# A minibinder against an anticodon-binding domain

A phenylalanine lay in a loop near the start of the target, an anticodon-binding domain-containing protein, offering its ring to a helical minibinder of 63 residues. Around it were tryptophans, prolines and leucines, with basic side chains at the edges of the site. All structures and outcomes described here were computed, and none was checked by experiment.

Target sequence: MRKGKKAMFPLWLSPTQIRLIPVSEHFVDYAWEILDKIEEADIRVDLDDRDISMGKKIREAEKEWIPYIAVIGKEEKETGELAVRIRETGGRNNMGLDELIAEINEKTMGLPKKPLPLPKMLSKRAKFV

Starting binder sequence: DIIKVLKSKEFQKAIKNFNERVKALKKYVKKNGYSEEDYKIFKEILFKSLIQQFLYELQKILQ

Here is the predicted structure of the unmutated complex.
Amino acid sequence: MRKGKKAMFPLWLSPTQIRLIPVSEHFVDYAWEILDKIEEADIRVDLDDRDISMGKKIREAEKEWIPYIAVIGKEEKETGELAVRIRETGGRNNMGLDELIAEINEKTMGLPKKPLPLPKMLSKRAKFV
Amino acid sequence: DIIKVLKSKEFQKAIKNFNERVKALKKYVKKNGYSEEDYKIFKEILFKSLIQQFLYELQKILQ
């Protein structure tokens, strides 16, 4: 990585901008509700609904250089906030949904917006060996 | 069916978007001083997304 910083896409070029990671299958329906709201804001979002550990979901999202990883568990559902991992800063922040959307919209203002024409649920995508 | 996907409107749009992203990525990589090794990884991530889009279109046809 150059000069000690993680390599990262400029946000407007990243295939996925937000990856939603429910901690277990019990939170997938709630994560889907969050996904719908994010899509309404023209932000490229998907949801890791696979039956694998939360740790593996996070590691794979980081290998894809996903700029915002939002973890959704019991506390997040109860409070309405998201536990967000941010690639640019390396930090973890609790953020409201509107706050996350506003941050992404600010960083992509005036730049092209393209859809992500893939299944939103990762379980529906092709698997590589 | 592979040829049908390759000629489809949906996949041709995916190729166009991929090419536009690679072009913009070249400028970004140069401006920010990324190495050729970094640039290869950037392209690999974009290309994997393109392959997933191809497989998605193929799935629609086979279903």

The binder met the target through helix 2, helix 3 and the loop between them. A script chose the mutations, all in the binder, and each mutant was built on and compared with the working design, the best obtained up to that point.

## The Phe9 patch and its surroundings

Leu46Ala shortened a helix 3 side chain that rested against the target's Phe9 and Pro15. The predicted change in binding was a large decrease. The mutant could not be placed on the target with confidence, so its contacts were unknown. A lone methyl group probably left a gap where leucine had spanned the two rings.

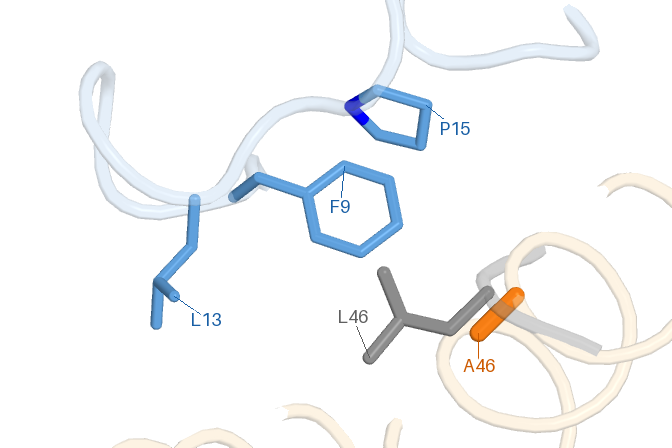
Leu46Ala beside the target's Phe9, Leu13 and Pro15, with the old side chain in gray, the new one in orange and target residues in blue. These views use one predicted model apiece and draw its polar contacts as dashes; some don't hold up in repeat predictions, and the text doesn't count them.

Tyr34Trp was paired with Ile45Thr. The loop tyrosine had hydrogen-bonded to the target's Arg2 and lain against Arg2 and Ala7, while the isoleucine touched the target's Phe9, Pro15, Glu64 and Trp65. This mutant was expected to bind far less tightly than the working design. No reliable pose emerged. A bulkier ring in the loop or a smaller, polar residue on a largely nonpolar patch could each have been responsible.

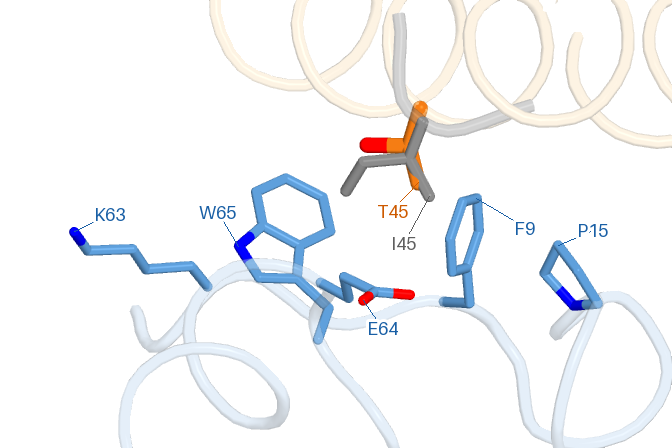
Ile45Thr with the target's Phe9, Pro15, Glu64 and Trp65.

Asp38Arg reversed the charge of a helix 3 residue that had no persistent contact with the target. Its effect was to reduce predicted binding sharply. The arginine reached the target's Ala7, but the binder's Tyr34 lost its hold on Arg2, and Gln53 drew away from the target's Leu118. A positive charge so near the target's Arg2 was plausibly repelled, unsettling the adjacent loop.

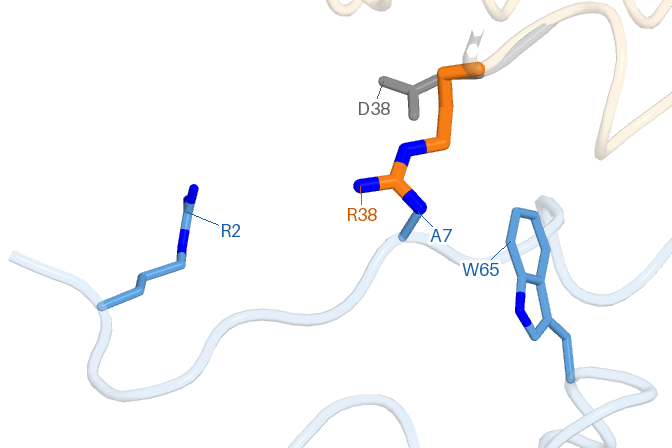
Asp38Arg with the target's Arg2, Ala7 and Trp65.

Leu46Thr came with Gln53Glu, changing the leucine on the target's Phe9 and Pro15 and a glutamine on its Pro117 and Leu118. Computed binding decreased. Glu53 kept both partners and the binder's Arg21 gained a hydrogen bond to the backbone of the target's Leu13, but Thr46 only grazed Phe9. The lost packing echoed the alanine mutant, although the new charge might also have contributed.

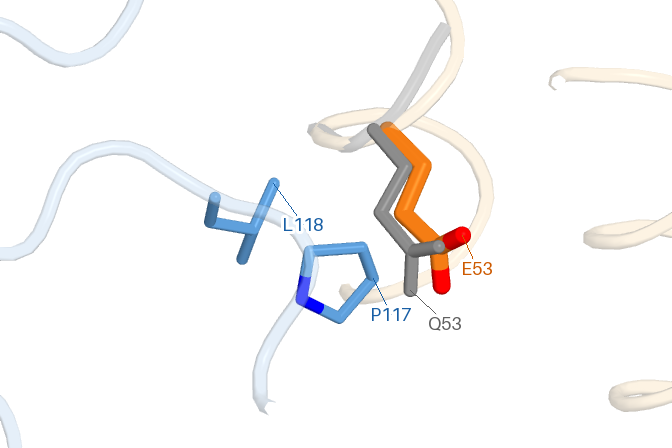
Gln53Glu with the target's Pro117 and Leu118.

Tyr34Asp replaced the loop ring that lay on the target's Arg2 and Ala7 with a short acid. The mutant was predicted to bind less tightly than the working design. Despite the nearby arginine, Asp34 found no lasting partner. The binder's Asp38 and Phe42 picked up contacts with Ala7, and Asp38 also with Trp65, while its Leu25 left Phe9. A complementary charge apparently could not replace the ring's reach and flat surface.

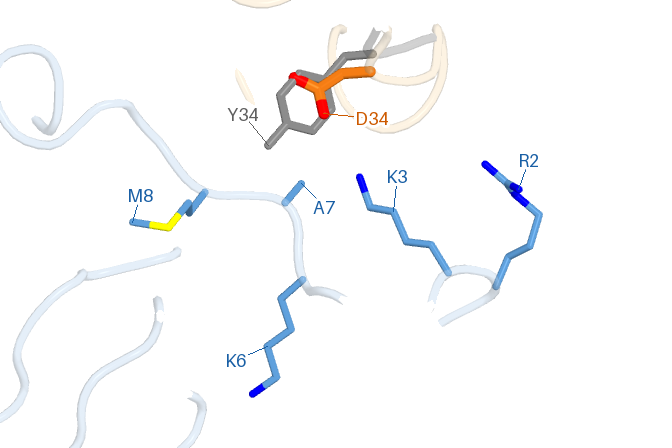
Tyr34Asp with the target's Arg2, Lys6, Ala7 and Met8.

Ile45Met and Tyr56Lys altered the isoleucine beside the target's Phe9 and Trp65, and a tyrosine lying along its Pro117, Leu118 and Pro119. Together they greatly reduced modelled binding. The binder's position became uncertain. Methionine might have fitted less snugly than a branched residue, or lysine might have been a poor substitute for a ring against prolines.

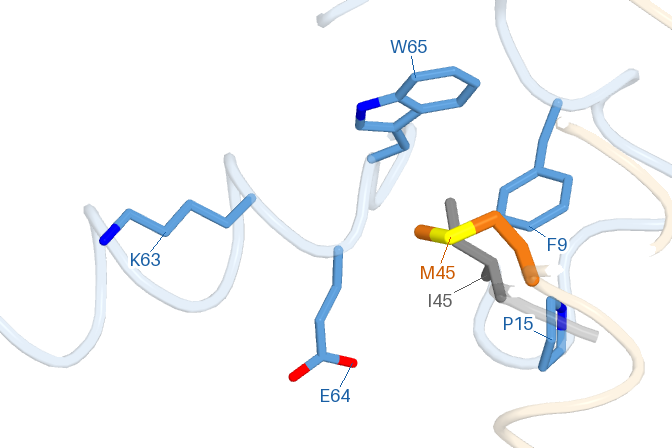
Ile45Met with the target's Phe9, Pro15, Glu64 and Trp65.

Gly33Glu changed a loop residue with no regular target contact, and Ile45Val trimmed one carbon from the side chain beside the target's Phe9 and Trp65. The prediction was a large decrease in binding. Again there was no trustworthy pose. Valine might have underfilled the patch, but glycine permits backbone angles that other residues adopt poorly, so a strained loop was also plausible.

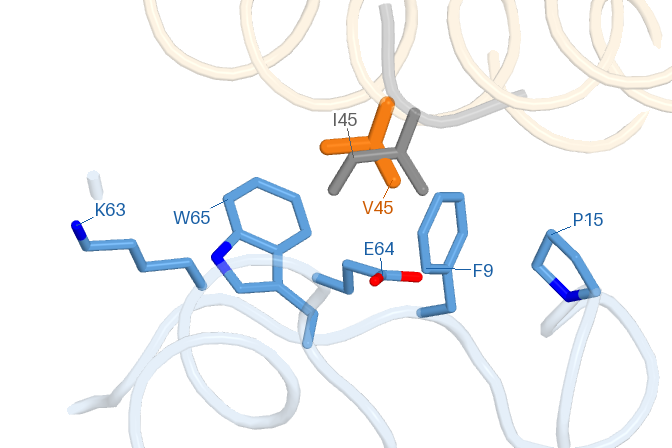
Ile45Val with the target's Phe9, Pro15, Glu64 and Trp65.

## Helix 2 and the target's C-terminal stretch

Ala24Leu enlarged a residue set against the target's Trp12 and Leu13. It was combined with Gln52Met, at a glutamine that touched the target's Leu118 and Phe128 and hydrogen-bonded to the backbone of Ala126. This mutant was expected to bind much less tightly than the working design. Its placement was too doubtful to yield contacts. Leucine could have crowded a close approach, and methionine lacked the amide for the hydrogen bond; either might have sufficed.

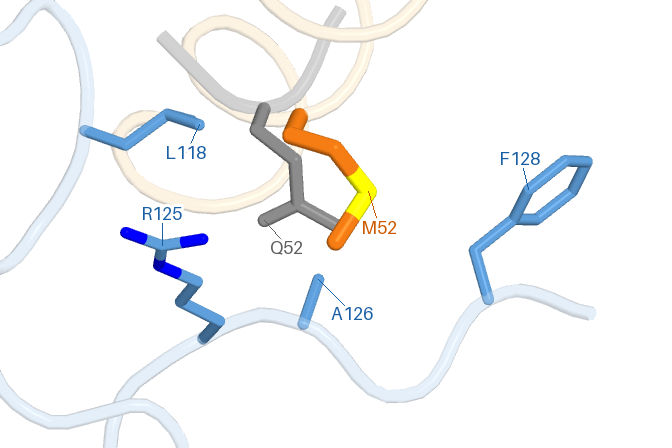
Gln52Met with the target's Leu118, Ala126 and Phe128.

Asn17Asp turned an amide resting on the target's Lys114 into an acid of almost identical shape. It improved predicted binding. Asp17 kept the contact and added a salt bridge to Lys114, which already paired with the binder's Glu20. The binder's Arg21 also formed a hydrogen bond to the backbone of the target's Leu13. The likely benefit was an opposite charge placed where the side chain already fitted. This mutant became the working design.

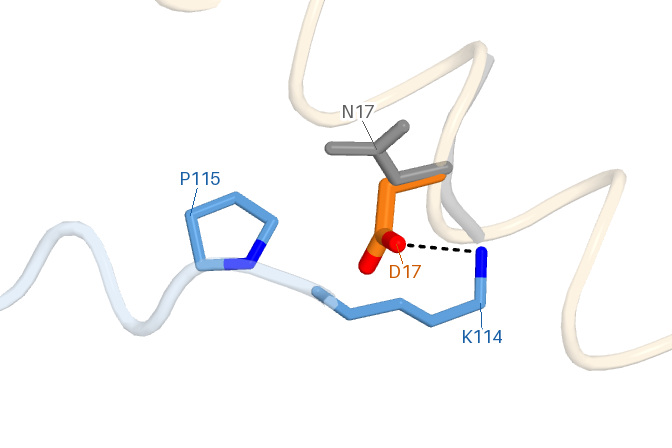
Asn17Asp with the target's Lys114 and Pro115.

Gln53Met exchanged the glutamine on the target's Pro117 and Leu118 for a nonpolar chain of similar length. Binding was computed to decrease. Methionine touched the same residues, so the contacts did not explain the loss.

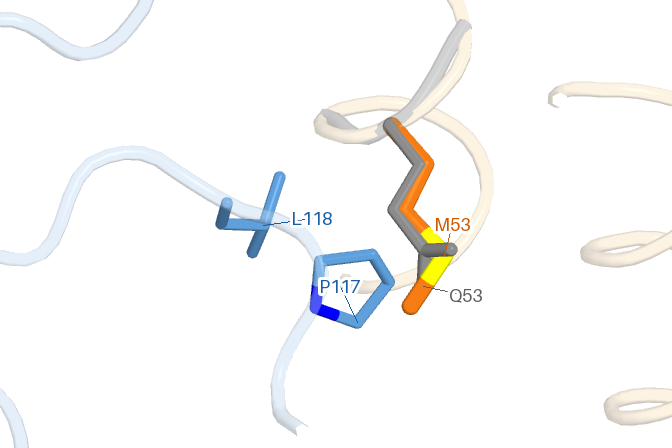
Gln53Met with the target's Pro117 and Leu118.

Arg21Asn and Tyr28Ile both lay in helix 2. The arginine had touched the target's Leu13 and Lys114 and hydrogen-bonded to the Leu13 backbone, though it sat near the like charge of Arg44. The tyrosine had rested on the target's Pro10 and hydrogen-bonded to the Met8 backbone. The mutant was predicted to bind less tightly than the working design. Asn21 still touched Leu13 and Ile28 still touched Pro10, but both hydrogen bonds vanished, and the binder's Ala24 and Leu25 lost Leu13 and Phe9, respectively. These losses probably outweighed any relief of charge repulsion.

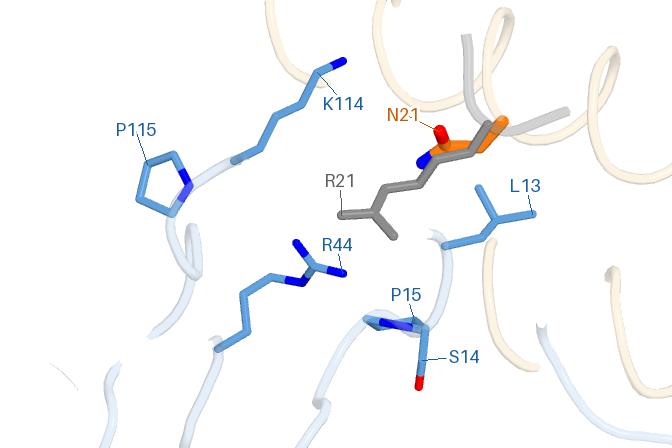
Arg21Asn with the target's Leu13, Arg44 and Lys114.

## The binder's aromatic side chains

Phe42Tyr added a hydroxyl to a ring lying against the target's Met8, Phe9 and Trp65, while Lys48Glu reversed a charge with no stable target contact. The pair cut predicted binding heavily. No dependable complex was obtained. A hydroxyl in nonpolar surroundings was one likely cost, but an effect of the charge reversal could not be excluded.

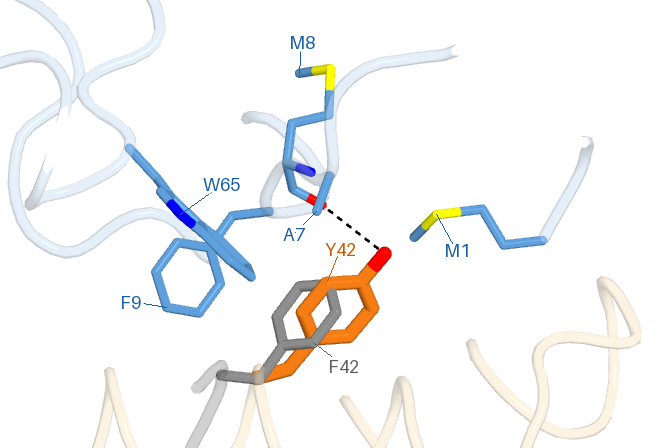
Phe42Tyr with the target's Met8, Phe9 and Trp65.

Tyr34Leu removed the loop ring, which in this working design touched the target's Ala7 and hydrogen-bonded to the Met8 backbone. The modelled result was a large decrease in binding. Leu34 made no sustained contact. The binder's Leu25 gained the target's Pro10 and Leu13, while Arg21 lost Lys114 and Gln52 lost its packing on Ala126. Nonpolar character alone seemed insufficient here, presumably because leucine, like aspartate, lacked the ring's shape and reach.

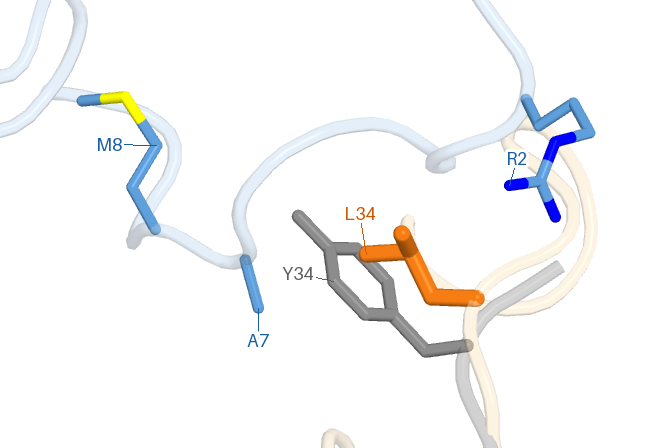
Tyr34Leu with the target's Arg2, Ala7 and Met8.

Tyr28Trp enlarged the ring that met the target's Pro10 and Met8 backbone. With it came Gln52Glu, at the glutamine that touched the target's Leu118 and Ala126 and hydrogen-bonded to the latter's backbone. The mutant was expected to bind less tightly than the working design. Trp28 preserved the tyrosine's contacts and added Phe9, but Glu52 retained only Leu118, and the binder's Arg21 parted from Lys114. A carboxylate cannot donate a hydrogen bond as an amide does, making position 52 the likelier source of the loss, though neither mutation was tested alone.

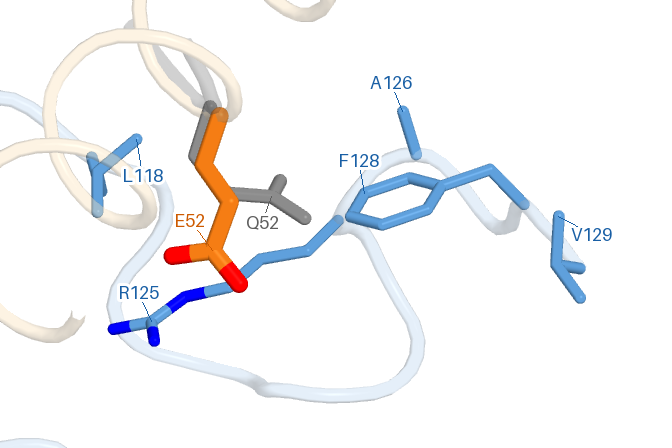
Gln52Glu with the target's Leu118, Arg125, Ala126 and Phe128.

## Helix 3 and the loop before it

Asp38Glu lengthened an acid that only brushed the target's Ala7 and Trp65, and Ser49His enlarged a small residue on its Pro15. Their joint effect was to improve predicted binding. Glu38 formed a salt bridge with the target's Arg2, and His49 extended from Pro15 to Pro117 and Leu118, although the binder's Arg21 and Gln52 gave up packing on Lys114 and Ala126, respectively. The acid's longer reach and the ring's bridging of two target loops were both plausible gains, and could not be separated. Both mutations were carried into the working design.

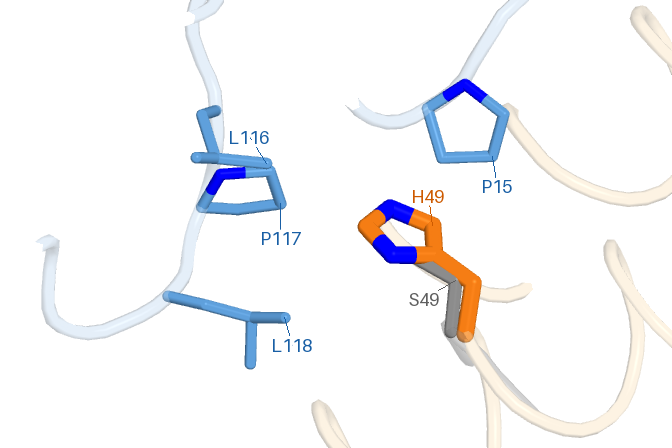
Ser49His with the target's Pro15, Pro117 and Leu118.

Tyr34Phe removed the hydroxyl from the ring that touched the target's Arg2 and Ala7 and hydrogen-bonded to the Met8 backbone. Its partner, Tyr56Leu, replaced the ring on the target's Leu118 and Pro119. Predicted binding decreased. Phe34 lost the hydrogen bond but lay on Arg2, Lys6 and Ala7, whereas Leu56 reached only Pro119. The binder's Glu38 gained Ala7, and its Leu25 lost Phe9. Either the missing hydrogen bond or the reduced coverage at position 56 might have mattered.

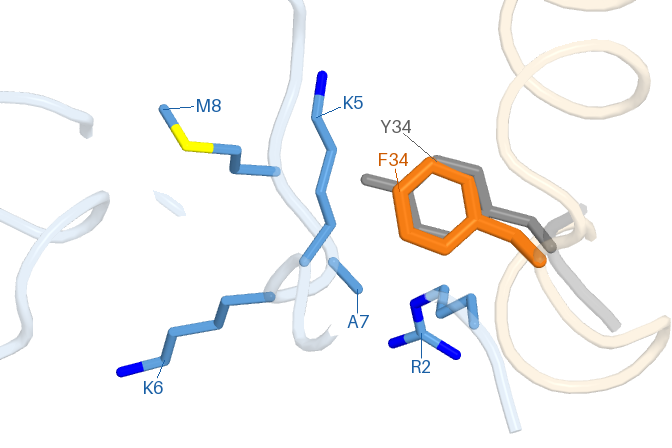
Tyr34Phe with the target's Arg2, Lys6, Ala7 and Met8.

Tyr34Phe was then paired with Gln53Ile, at the glutamine on the target's Pro117 and Leu118. This mutant was expected to bind about as well as the working design, which was retained. Phe34 lay along the target's Lys5, Lys6 and Ala7, and Ile53 kept the glutamine's partners. The binder's Glu38 traded its salt bridge for contact with Ala7, His49 lost Leu118, and Arg21 regained Lys114. Unless isoleucine masked a cost, the hydroxyl at position 34 was dispensable, which pointed to Tyr56Leu as the burden in the previous mutant.

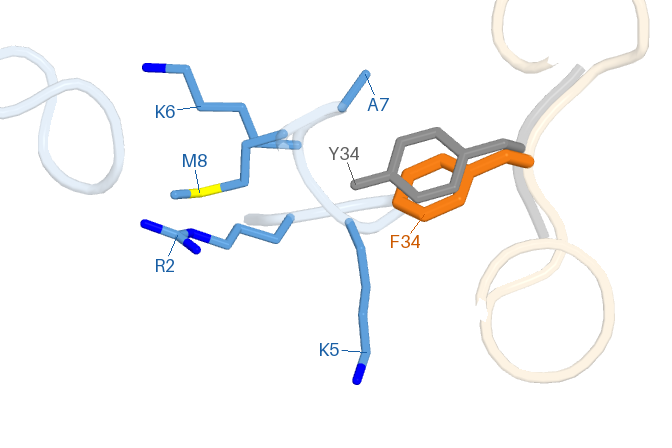
Tyr34Phe with the target's Lys5, Lys6 and Ala7.

## The interface as a whole

The best design overall carried Asn17Asp, Asp38Glu and Ser49His. It was predicted to bind far better than the starting design, with a confidently modelled interface.

Final binder sequence: DIIKVLKSKEFQKAIKDFNERVKALKKYVKKNGYSEEEYKIFKEILFKHLIQQFLYELQKILQ

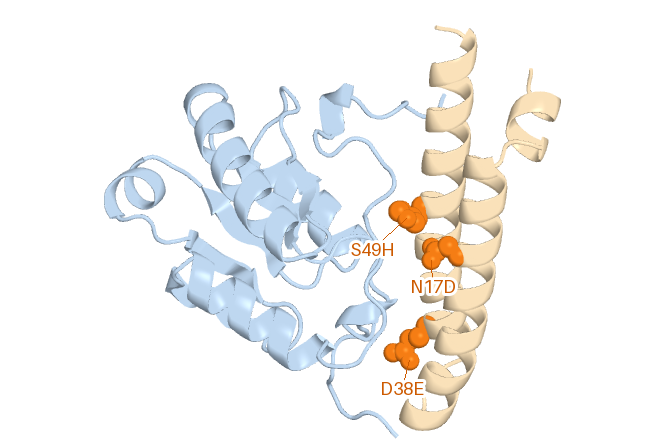
The final complex, with the target in pale blue, the binder in pale orange and the side chains that differ from the start as orange spheres.

The predictions favored a nonpolar core on the target's Phe9, Pro15 and Trp65, built from the binder's Phe42, Ile45 and Leu46. Shortening Leu46 was costly by itself; the case for the other two rested on paired mutations. Position 34 appeared to need a tyrosine or phenylalanine ring, with leucine and aspartate both disfavored.

Along the target's proline-rich stretch, the favored design placed histidine at 49 and tyrosine at 56. Position 53 accepted glutamine, and apparently isoleucine, but methionine fared worse. Ala24 stayed small against the target's Trp12 and Leu13, while Arg21, Tyr28 and Gln52 hydrogen-bonded to the target's backbone, though none of these was varied alone.

At the basic edges, the predictions favored acids long enough to reach their partners: Asp17 alongside Glu20 at the target's Lys114 and, less certainly, Glu38 at its Arg2. They argued against a positive charge at position 38, against smaller or more polar residues in the core, and against giving up backbone hydrogen bonds at positions 21, 28 and 52.